Scientist: The target is a YCII-related domain-containing protein from Croceicoccus, possibly just one domain of it.

Target sequence: MFILDITYTAPTERMDELLPDHVAWLEKGRDAGRFVAWGRKVPRTGGMVFAVGVRVEIEAEAQRDPFVANGAASVTVIEFDAKFAAEGLEALRR

Starting nanobody, numbered sequentially along the chain: QVQLVESGGGLVQPGRSLRLSCAASGYTVSDDWNAWYRQAPGKQRELVASISDSDYTYYADSVKGRFTISRDNGKNTVYLQMNSLKPEDTAVYYCNVGWGVYWGQGTQVTVSS

In silico complex, binder last:
Amino acid sequence: MFILDITYTAPTERMDELLPDHVAWLEKGRDAGRFVAWGRKVPRTGGMVFAVGVRVEIEAEAQRDPFVANGAASVTVIEFDAKFAAEGLEALRR
Amino acid sequence: QVQLVESGGGLVQPGRSLRLSCAASGYTVSDDWNAWYRQAPGKQRELVASISDSDYTYYADSVKGRFTISRDNGKNTVYLQMNSLKPEDTAVYYCNVGWGVYWGQGTQVTVSS
């Protein structure tokens, strides 16, 4: 399991301009079975995407995020080995 | 439980207007990105308009100047005002909240002589 830890590096107006493209990227990843959860950080400093696959492919996909590709955010790919997931969260253990 | 109910679709002549509504429950539209998509038969679903939590609006080139997205936070409702409708606007229109997560069942818009 991977977490794409996204940190905004551009002003809110720039993030808003890119947001439709970013959401399209999220949807493509979900439809491909790569992305299993996502959300916005609180406070609004970035987001997180929970992904399944192999590290090389997930790292390449992280660089295709329109936020990252346009220089408006940075991303760190965190791999974790989920030891426990509650009922209904089994995807976390992939 | 999140529910989205679209309404306001119908059959209209070219050049007419329609106003679509998406009433949300179980999800607050006021502080998030909201969108209208459409899907014509045999085509991929496309983003038509979106509004961010900062009220920044986006429009597809094919609808720019004719369509307006808005929301009423007090009614927890997102709107799409569609003016100067063309036959090419014929599609099922879907509202989306939650960044691609929650979808309505769609409302049919048909623009025909």
């Amino acid at each position: 399991m991977f977490i794409l830890d996204i940190t905004y590096t551009a002003p809110t107006e720039r993030m808003d301009e890119l947001l439709p493209d970013h959401v399209a990227w999220l949807e493509k990843g979900r439809d491909a079975g790569r992305f299993v959860a996502w959300g916005r950080k609180v406070p609004r400093t970035g987001g997180m995407v929970f992904a399944v696959g192999v590290r090389v492919e997930i790292e390449a996909e992280a660089q295709r995020d329109p936020f990252v590709a346009n220089g408006a955010a940075s991303v760190t790919v965190i791999e974790f080995d989920a030891k426990f997931a509650a009922e209904g969260l089994e995807a976390l253990r992939r | 439980q999140v529910q989205l109910v679209e309404s306001g679709g119908g059959l209209v002549q070219p050049g007419r207007s329609l106003r679509l509504s998406c009433a949300a429950s179980g999800y607050t539209v006021s502080d998030d990105w909201n969108a209208w998509y459409r899907q014509a038969p045999g085509k991929q679903r496309e983003l038509v308009a979106s509004i961010s939590d900062s009220d920044y609006t986006y429009y597809a080139d094919s609808v720019k100047g004719r369509f307006t997205i808005s929301r009423d936070n007090g009614k927890n409702t997102v709107y799409l005002q569609m003016n100067s409708l063309k036959p090419e606007d014929t599609a099922v229109y879907y509202c989306n909240v939650g960044w691609g997560v929650y979808w309505g069942q769609g409302t049919q818009v048909t623009v025909s002589s």

Colleague: All the structures and binding outcomes here are computed predictions, not measurements.

Scientist: The binder's Ser52, in CDR2, rests against the target's Asp16 and hydrogen-bonds to it. Does S52A affect binding?

Colleague: It seems to: predicted binding improves, making this the running best. Ala52 loses the hydrogen bond but still packs on Asp16. The binder's Ser54 gains a backbone hydrogen bond to Asp16, and its Trp33 reaches the target's Pro20, so alanine may let the loop settle more snugly.

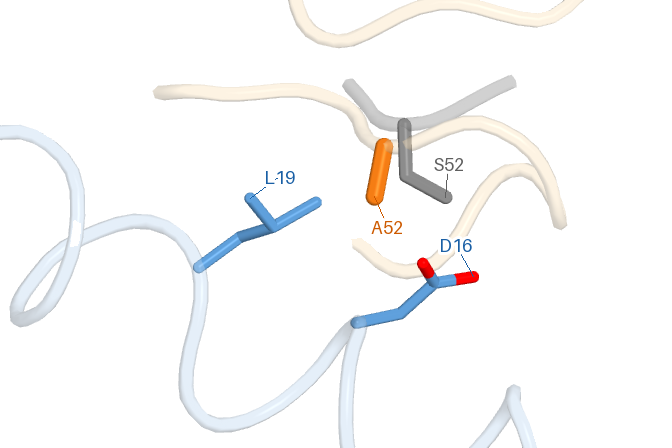
S52A beside target Asp16 and Leu19, with the old side chain gray, the new one orange and target residues blue. Dashes in these pictures mark polar contacts in a single prediction; the text counts only contacts that most of the models share.

Scientist: The binder's Asp32 forms a salt bridge with target Arg40, and Asp53 with both Arg40 and Arg44. Its Ser54 bonds to target Asp16, and Val101 lies against target Trp38. What does D32E+D53I+S54V+V101I do to the complex?

Colleague: It's predicted to weaken it greatly, leaving no reliable binding mode. Replacing polar groups at 53 and 54 with hydrocarbon could strand their charged partners, though no single mutation can be blamed.

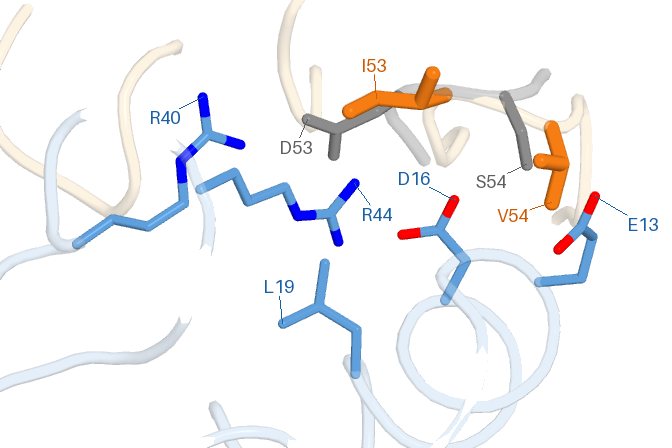
D53I and S54V near target Asp16, Arg40 and Arg44.

Scientist: Take W33L+S50Y+S54N+Y56K. The binder's Trp33 covers target Leu19, Pro20 and Val23, Ser50 grazes Pro20, Ser54 bonds to Asp16, and Tyr56 lies along Asp16 and Glu17. Does this design retain, exceed or fall short of the running best's binding?

Colleague: It falls far short in the prediction and has no convincing placement. Losing Trp33's broad ring or adding bulk at 50 might spoil the fit.

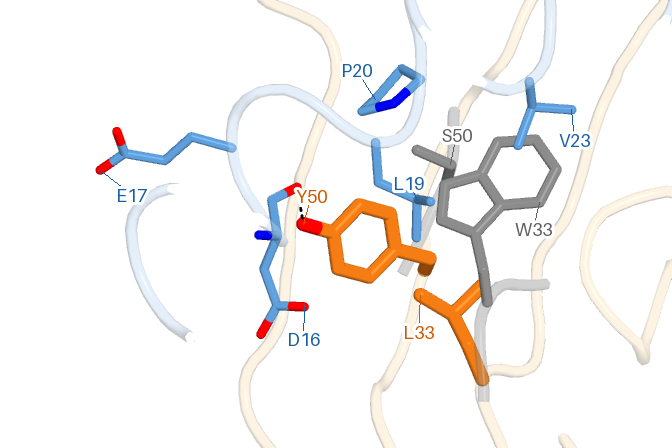
W33L and S50Y near target Leu19, Pro20 and Val23.

Scientist: W33L+S50I+D53S+G100V alters the binder's Trp33 and Ser50 by target Pro20, Asp53 at the arginines, and Gly100, whose backbone bonds to target Arg30. Is binding affected?

Colleague: Apparently so: predicted binding drops sharply, and the nanobody finds no settled position. Shrinking a hydrophobic contact while removing salt bridges may be too much, but the effects can't be separated.

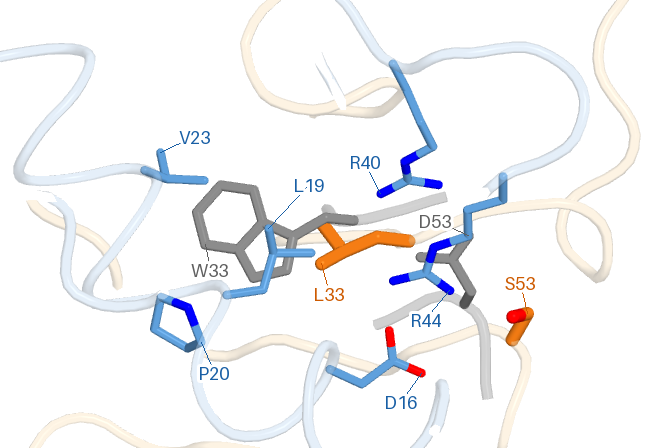
D53S and W33L near target Leu19, Val23, Arg40 and Arg44.

Scientist: The binder's Ala52 sits on target Asp16. In CDR3, Gly98 brushes target Trp38 and Gly100 bonds to Arg30. Trp99 touches target Leu19, His22, Val23, Leu26 and Arg40, with a backbone bond to Trp38. What does A52H+G98W+W99M+G100W do to the complex?

Colleague: It weakens it severely in the prediction, with no dependable docking. Tryptophans in place of both glycines could crowd or reshape this short loop.

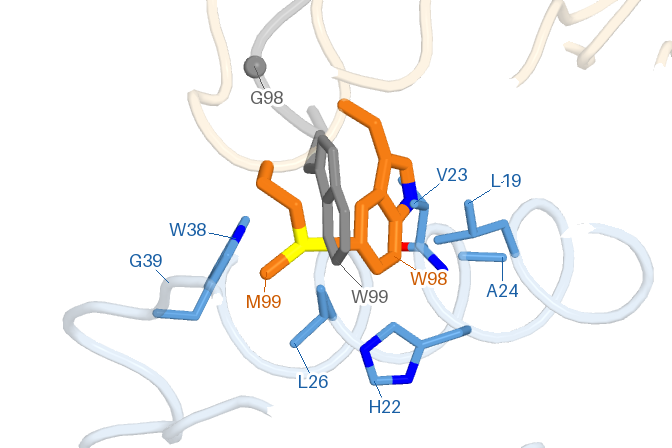
W99M and G98W, overlaid on the earlier pose, near target Val23, Leu26 and Trp38.

Scientist: W99E alone puts an acid in place of that widely contacting tryptophan. How does it compare with the running best?

Colleague: It far exceeds it in predicted binding and takes over as the running best. Glu99 gives up target Leu19, His22 and Leu26, keeps Val23 and the backbone bond to Trp38, and forms a salt bridge with Arg40. Pairing with that positive charge seems worth more than the lost hydrophobic packing.

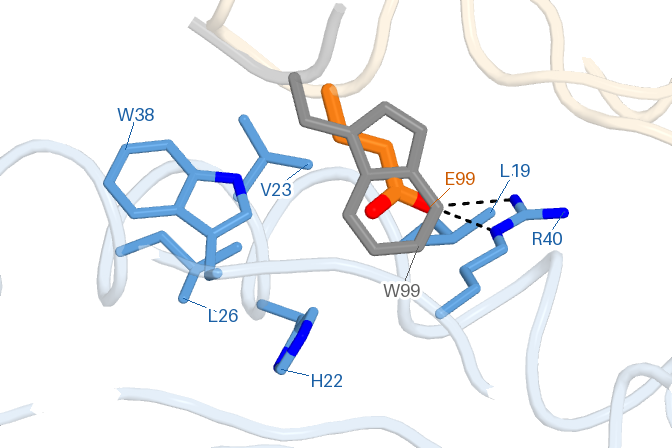
W99E near target Val23, Trp38 and Arg40.

Scientist: The binder's Ser50 only grazes target Pro20. Does S50L change binding?

Colleague: It seems to: predicted binding is much weaker, and no trustworthy complex emerges. There may be too little room for leucine, consistent with the poor designs that carried tyrosine or isoleucine here.

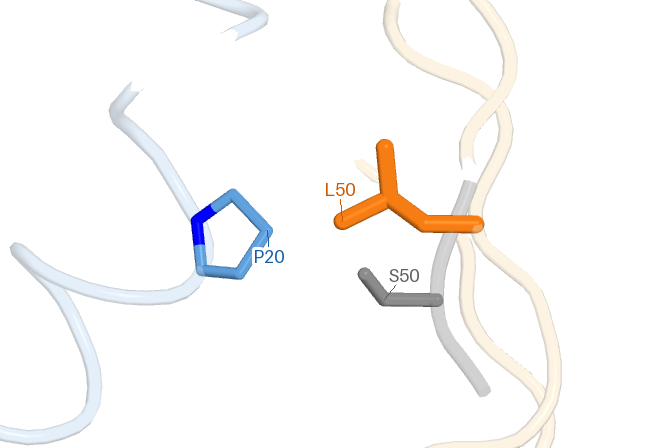
S50L beside target Pro20.

Scientist: The binder's Asp53 pairs with target Arg40 and Arg44 but also sits near the like-charged Asp16. What does D53S alone do to the complex?

Colleague: It's expected to weaken it. Ser53 only brushes Asp16 and Arg44, and the binder's Ser54 loses its backbone bond to Asp16. The salt bridges apparently outweigh any repulsion.

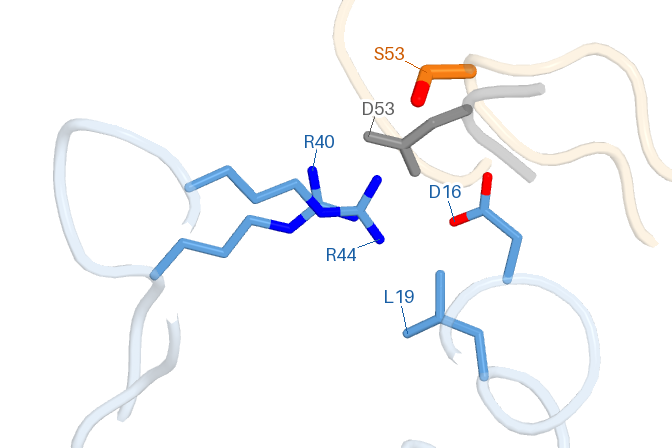
D53S near target Asp16, Arg40 and Arg44.

Scientist: W33M replaces the binder's CDR1 ring over target Leu19, Pro20 and Val23. Does it retain, exceed or fall short of the running best's binding?

Colleague: It's predicted to fall far short. Met33 touches the same residues, but links elsewhere vanish: binder Asp32 to target Arg40, binder Tyr37 to target Glu27, and Ser54's backbone bond to Asp16. The rigid ring may hold the nanobody in position for them.

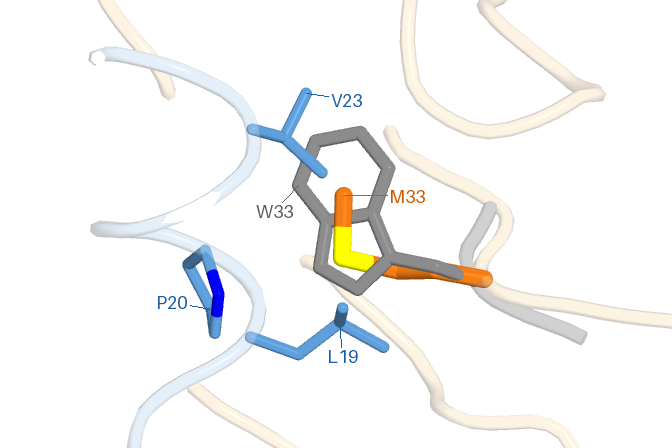
W33M against target Leu19, Pro20 and Val23.

Scientist: The binder's Asp31 skims target Arg40 and Ser50 skims Pro20, while Asp53 and Glu99 make salt bridges to the arginines. Does D31I+S50T+D53E+E99N affect binding?

Colleague: It seems to: predicted binding falls steeply, with no clear bound arrangement. Removing the charge at 99 is a plausible cause, although it isn't isolated.

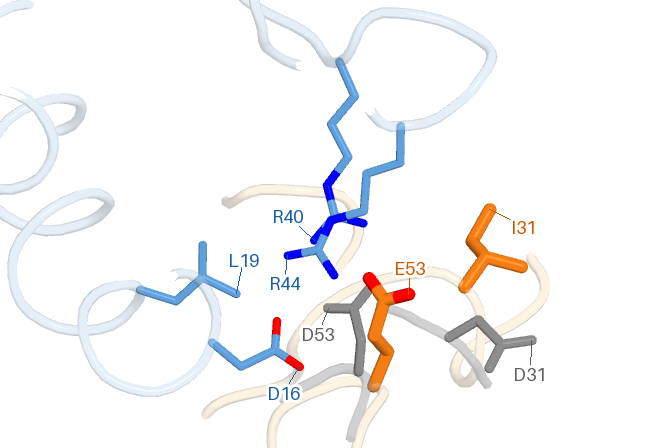
D53E and D31I, overlaid on the earlier pose, near target Arg40 and Arg44.

Scientist: E99K reverses the charge of the binder residue that touches target Val23 and pairs with Arg40. What happens to the strength of the complex?

Colleague: It's predicted to weaken drastically, and the nanobody has no reliable placement. Lysine probably turns attraction to Arg40 into repulsion.

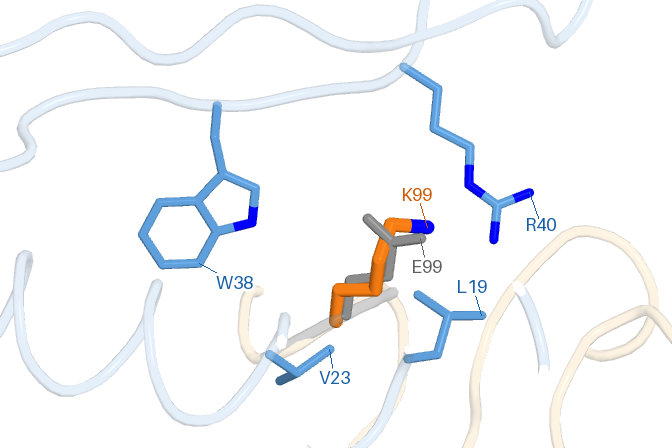
E99K, overlaid on the earlier pose, near target Val23, Trp38 and Arg40.

Scientist: Consider D31N+D53E+D55G+V101L. The binder's Asp31 skims target Arg40, Asp53 pairs with both arginines, Asp55 has no lasting contact, and Val101 rests on target Trp38. How does this compare with the running best?

Colleague: It exceeds it in predicted binding, so all four mutations carry forward. Glu53 keeps the salt bridges, Asn31 still skims Arg40, and neither Gly55 nor Leu101 holds a steady contact. The binder's Gly100 also loses its bond to target Arg30. These contacts don't explain the gain, and no one mutation can take the credit.

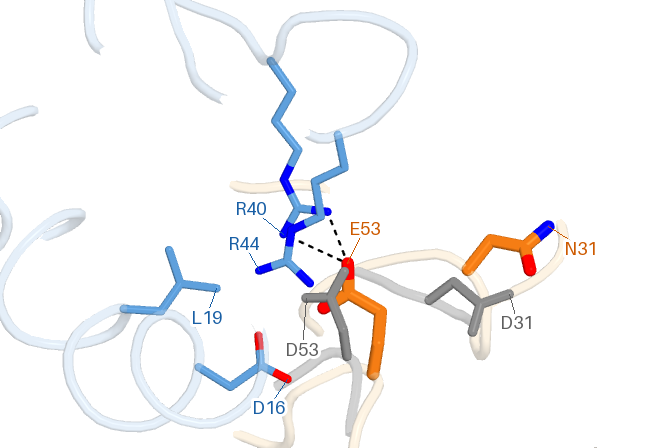
D53E and D31N near target Asp16, Arg40 and Arg44.

Scientist: S50G removes the binder side chain that lightly touches target Pro20. Does that affect binding?

Colleague: It appears to: predicted binding weakens. Gly50 has no steady contact, and the binder's Trp33 shifts from target Val23 toward Pro20. Serine may help position that ring without crowding it.

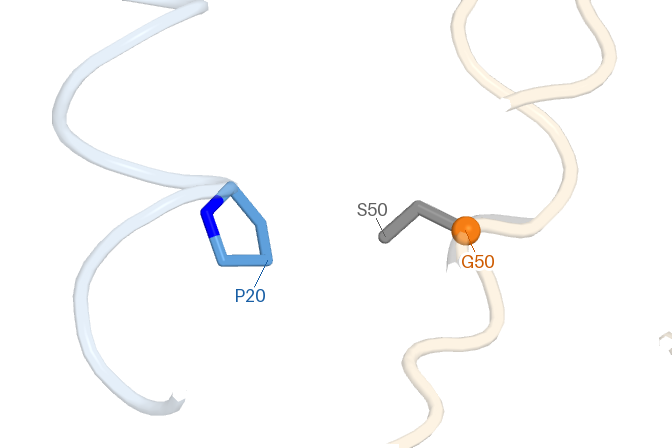
S50G beside target Pro20.

Scientist: The binder's Tyr58 packs against target Pro20. What does Y58V do to the complex?

Colleague: It weakens it greatly in the prediction. Val58 still touches Pro20, so the contacts alone don't explain it. Aromatic rings often stack well on proline, and valine may be a poor substitute.

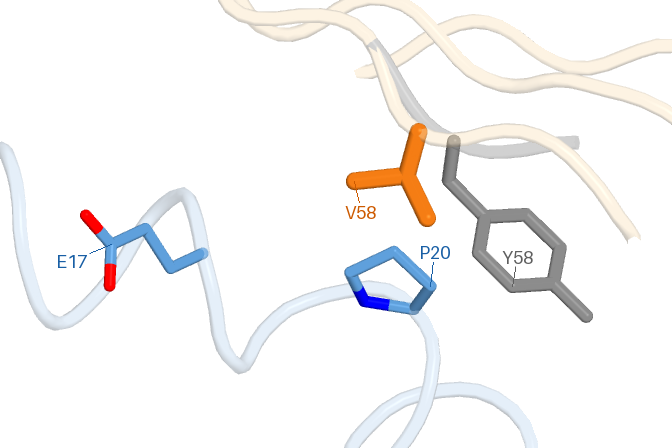
Y58V near target Glu17 and Pro20.

Scientist: The binder's Ser54 holds target Asp16 through side-chain and backbone hydrogen bonds. Does S54D retain, exceed or fall short of the running best's binding?

Colleague: It's predicted to fall far short. Asp54 still touches Asp16, but the hydrogen bonds give way to adjacent negative charges, which likely repel. A new contact between binder Leu47 and target Pro20 doesn't compensate.

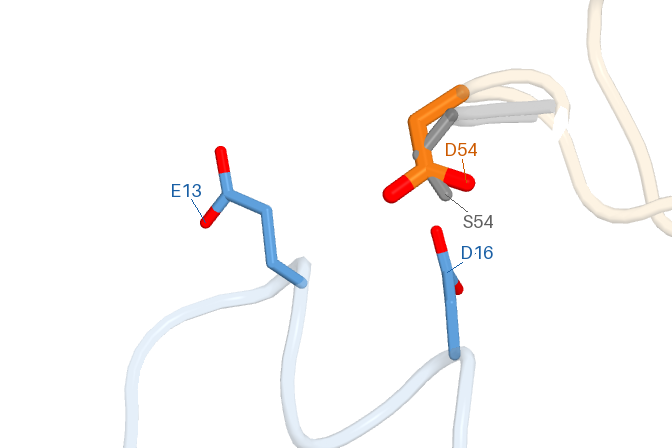
S54D near target Glu13 and Asp16.

Scientist: The binder's Tyr56 lies along target Asp16 and Glu17. Does Y56H affect binding?

Colleague: It doesn't appear to: predicted binding is about the same, and the running best keeps its tyrosine. His56 touches the same residues, suggesting that either polar ring will serve.

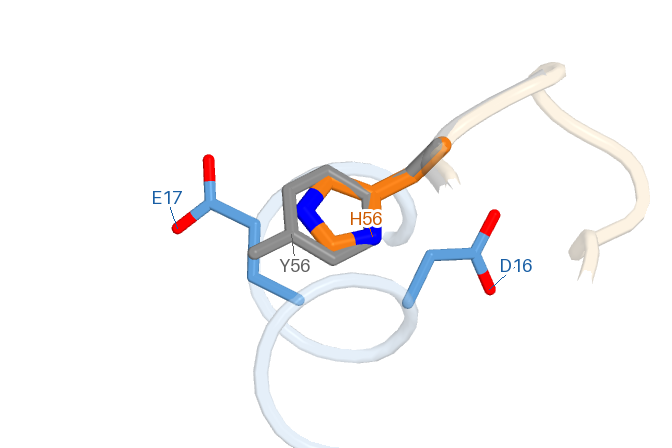
Y56H against target Asp16 and Glu17.

Scientist: The binder's Trp33 now covers target Leu19 and Val23, Ser50 grazes Pro20, Glu53 pairs with the arginines, and Ser54 bonds to Asp16. What does W33M+S50M+E53Y+S54R do to the complex?

Colleague: It's predicted to weaken it greatly, despite new contacts. Met50 reaches target Leu19, Pro20 and Val23, and Arg54 forms a salt bridge with target Glu13. But Met33 keeps only Leu19, and Tyr53 lies against the arginines without pairing with their charge. Those losses probably dominate, since removing the tryptophan or the acid alone was already costly.

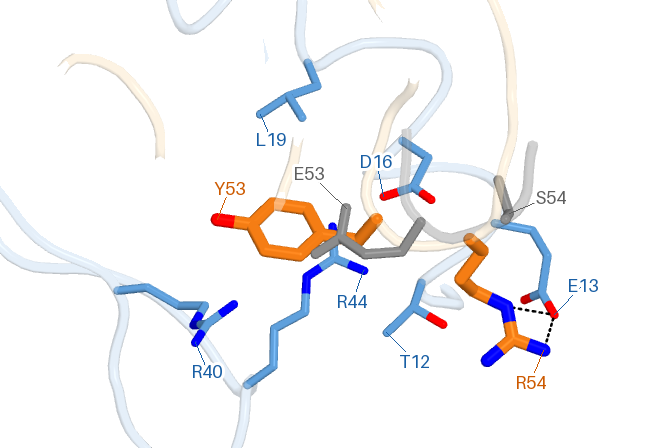
E53Y and S54R near target Glu13, Asp16, Arg40 and Arg44.

Scientist: W33Y+A52R+E53A+E99M changes the binder's Trp33 over target Leu19 and Val23, Ala52 on Asp16, and the glutamates that pair with the arginines. How does it compare with the running best?

Colleague: It falls far short in the prediction, with no credible docking. Losing both acids probably leaves target Arg40 and Arg44 poorly matched, though the other mutations may contribute.

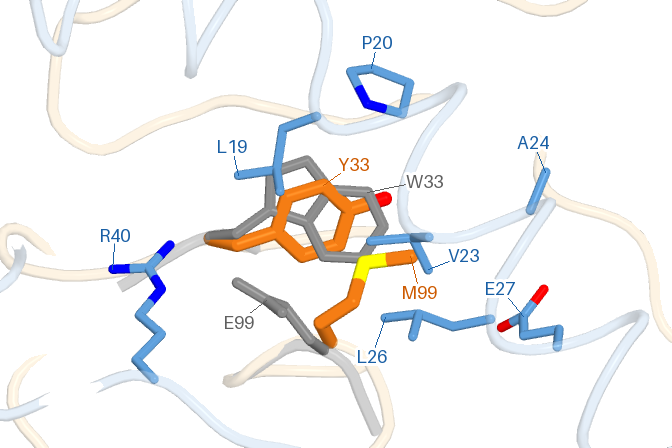
E99M and W33Y, overlaid on the earlier pose, near target Leu19, Val23 and Arg40.

Scientist: Which design is best overall?

Colleague: The one carrying D31N+S52A+D53E+D55G+W99E+V101L. It's predicted to bind far better than the start, with a confidently modelled interface.

Its sequence is: QVQLVESGGGLVQPGRSLRLSCAASGYTVSNDWNAWYRQAPGKQRELVASIAESGYTYYADSVKGRFTISRDNGKNTVYLQMNSLKPEDTAVYYCNVGEGLYWGQGTQVTVSS

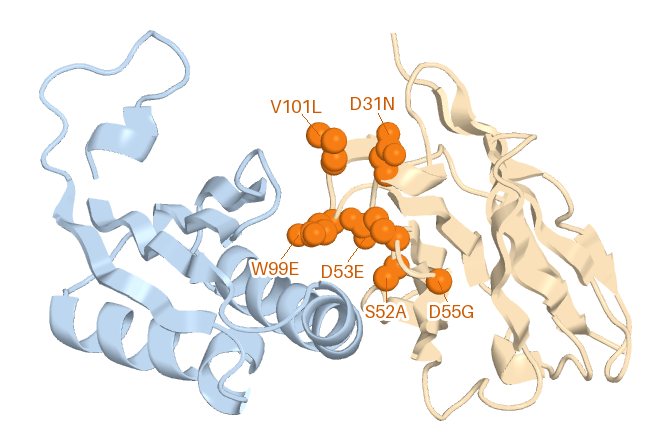
The final complex, with the target pale blue, the binder pale orange and side chains that differ from the start as orange spheres.

Scientist: So what does this target want from a binder?

Colleague: The predictions favor acids facing its Arg40 and Arg44. The binder's Glu99 pairs with Arg40, as does Asp32, and aspartate or glutamate at 53 reaches both arginines. Along the target's helical face, they favor the binder's Trp33 over Leu19 and Val23 and Tyr58 on Pro20, with a small serine at 50. Around target Asp16, they favor alanine at 52, a hydrogen-bonding serine at 54, and tyrosine or histidine at 56. The binder's Tyr37 also bonds to target Glu27, though it was never varied.

They disfavor a positive charge at 99, losing the acid at 53, adding one at 54, trading the rings at 33 or 58 for aliphatic side chains, and either bulk or glycine at 50.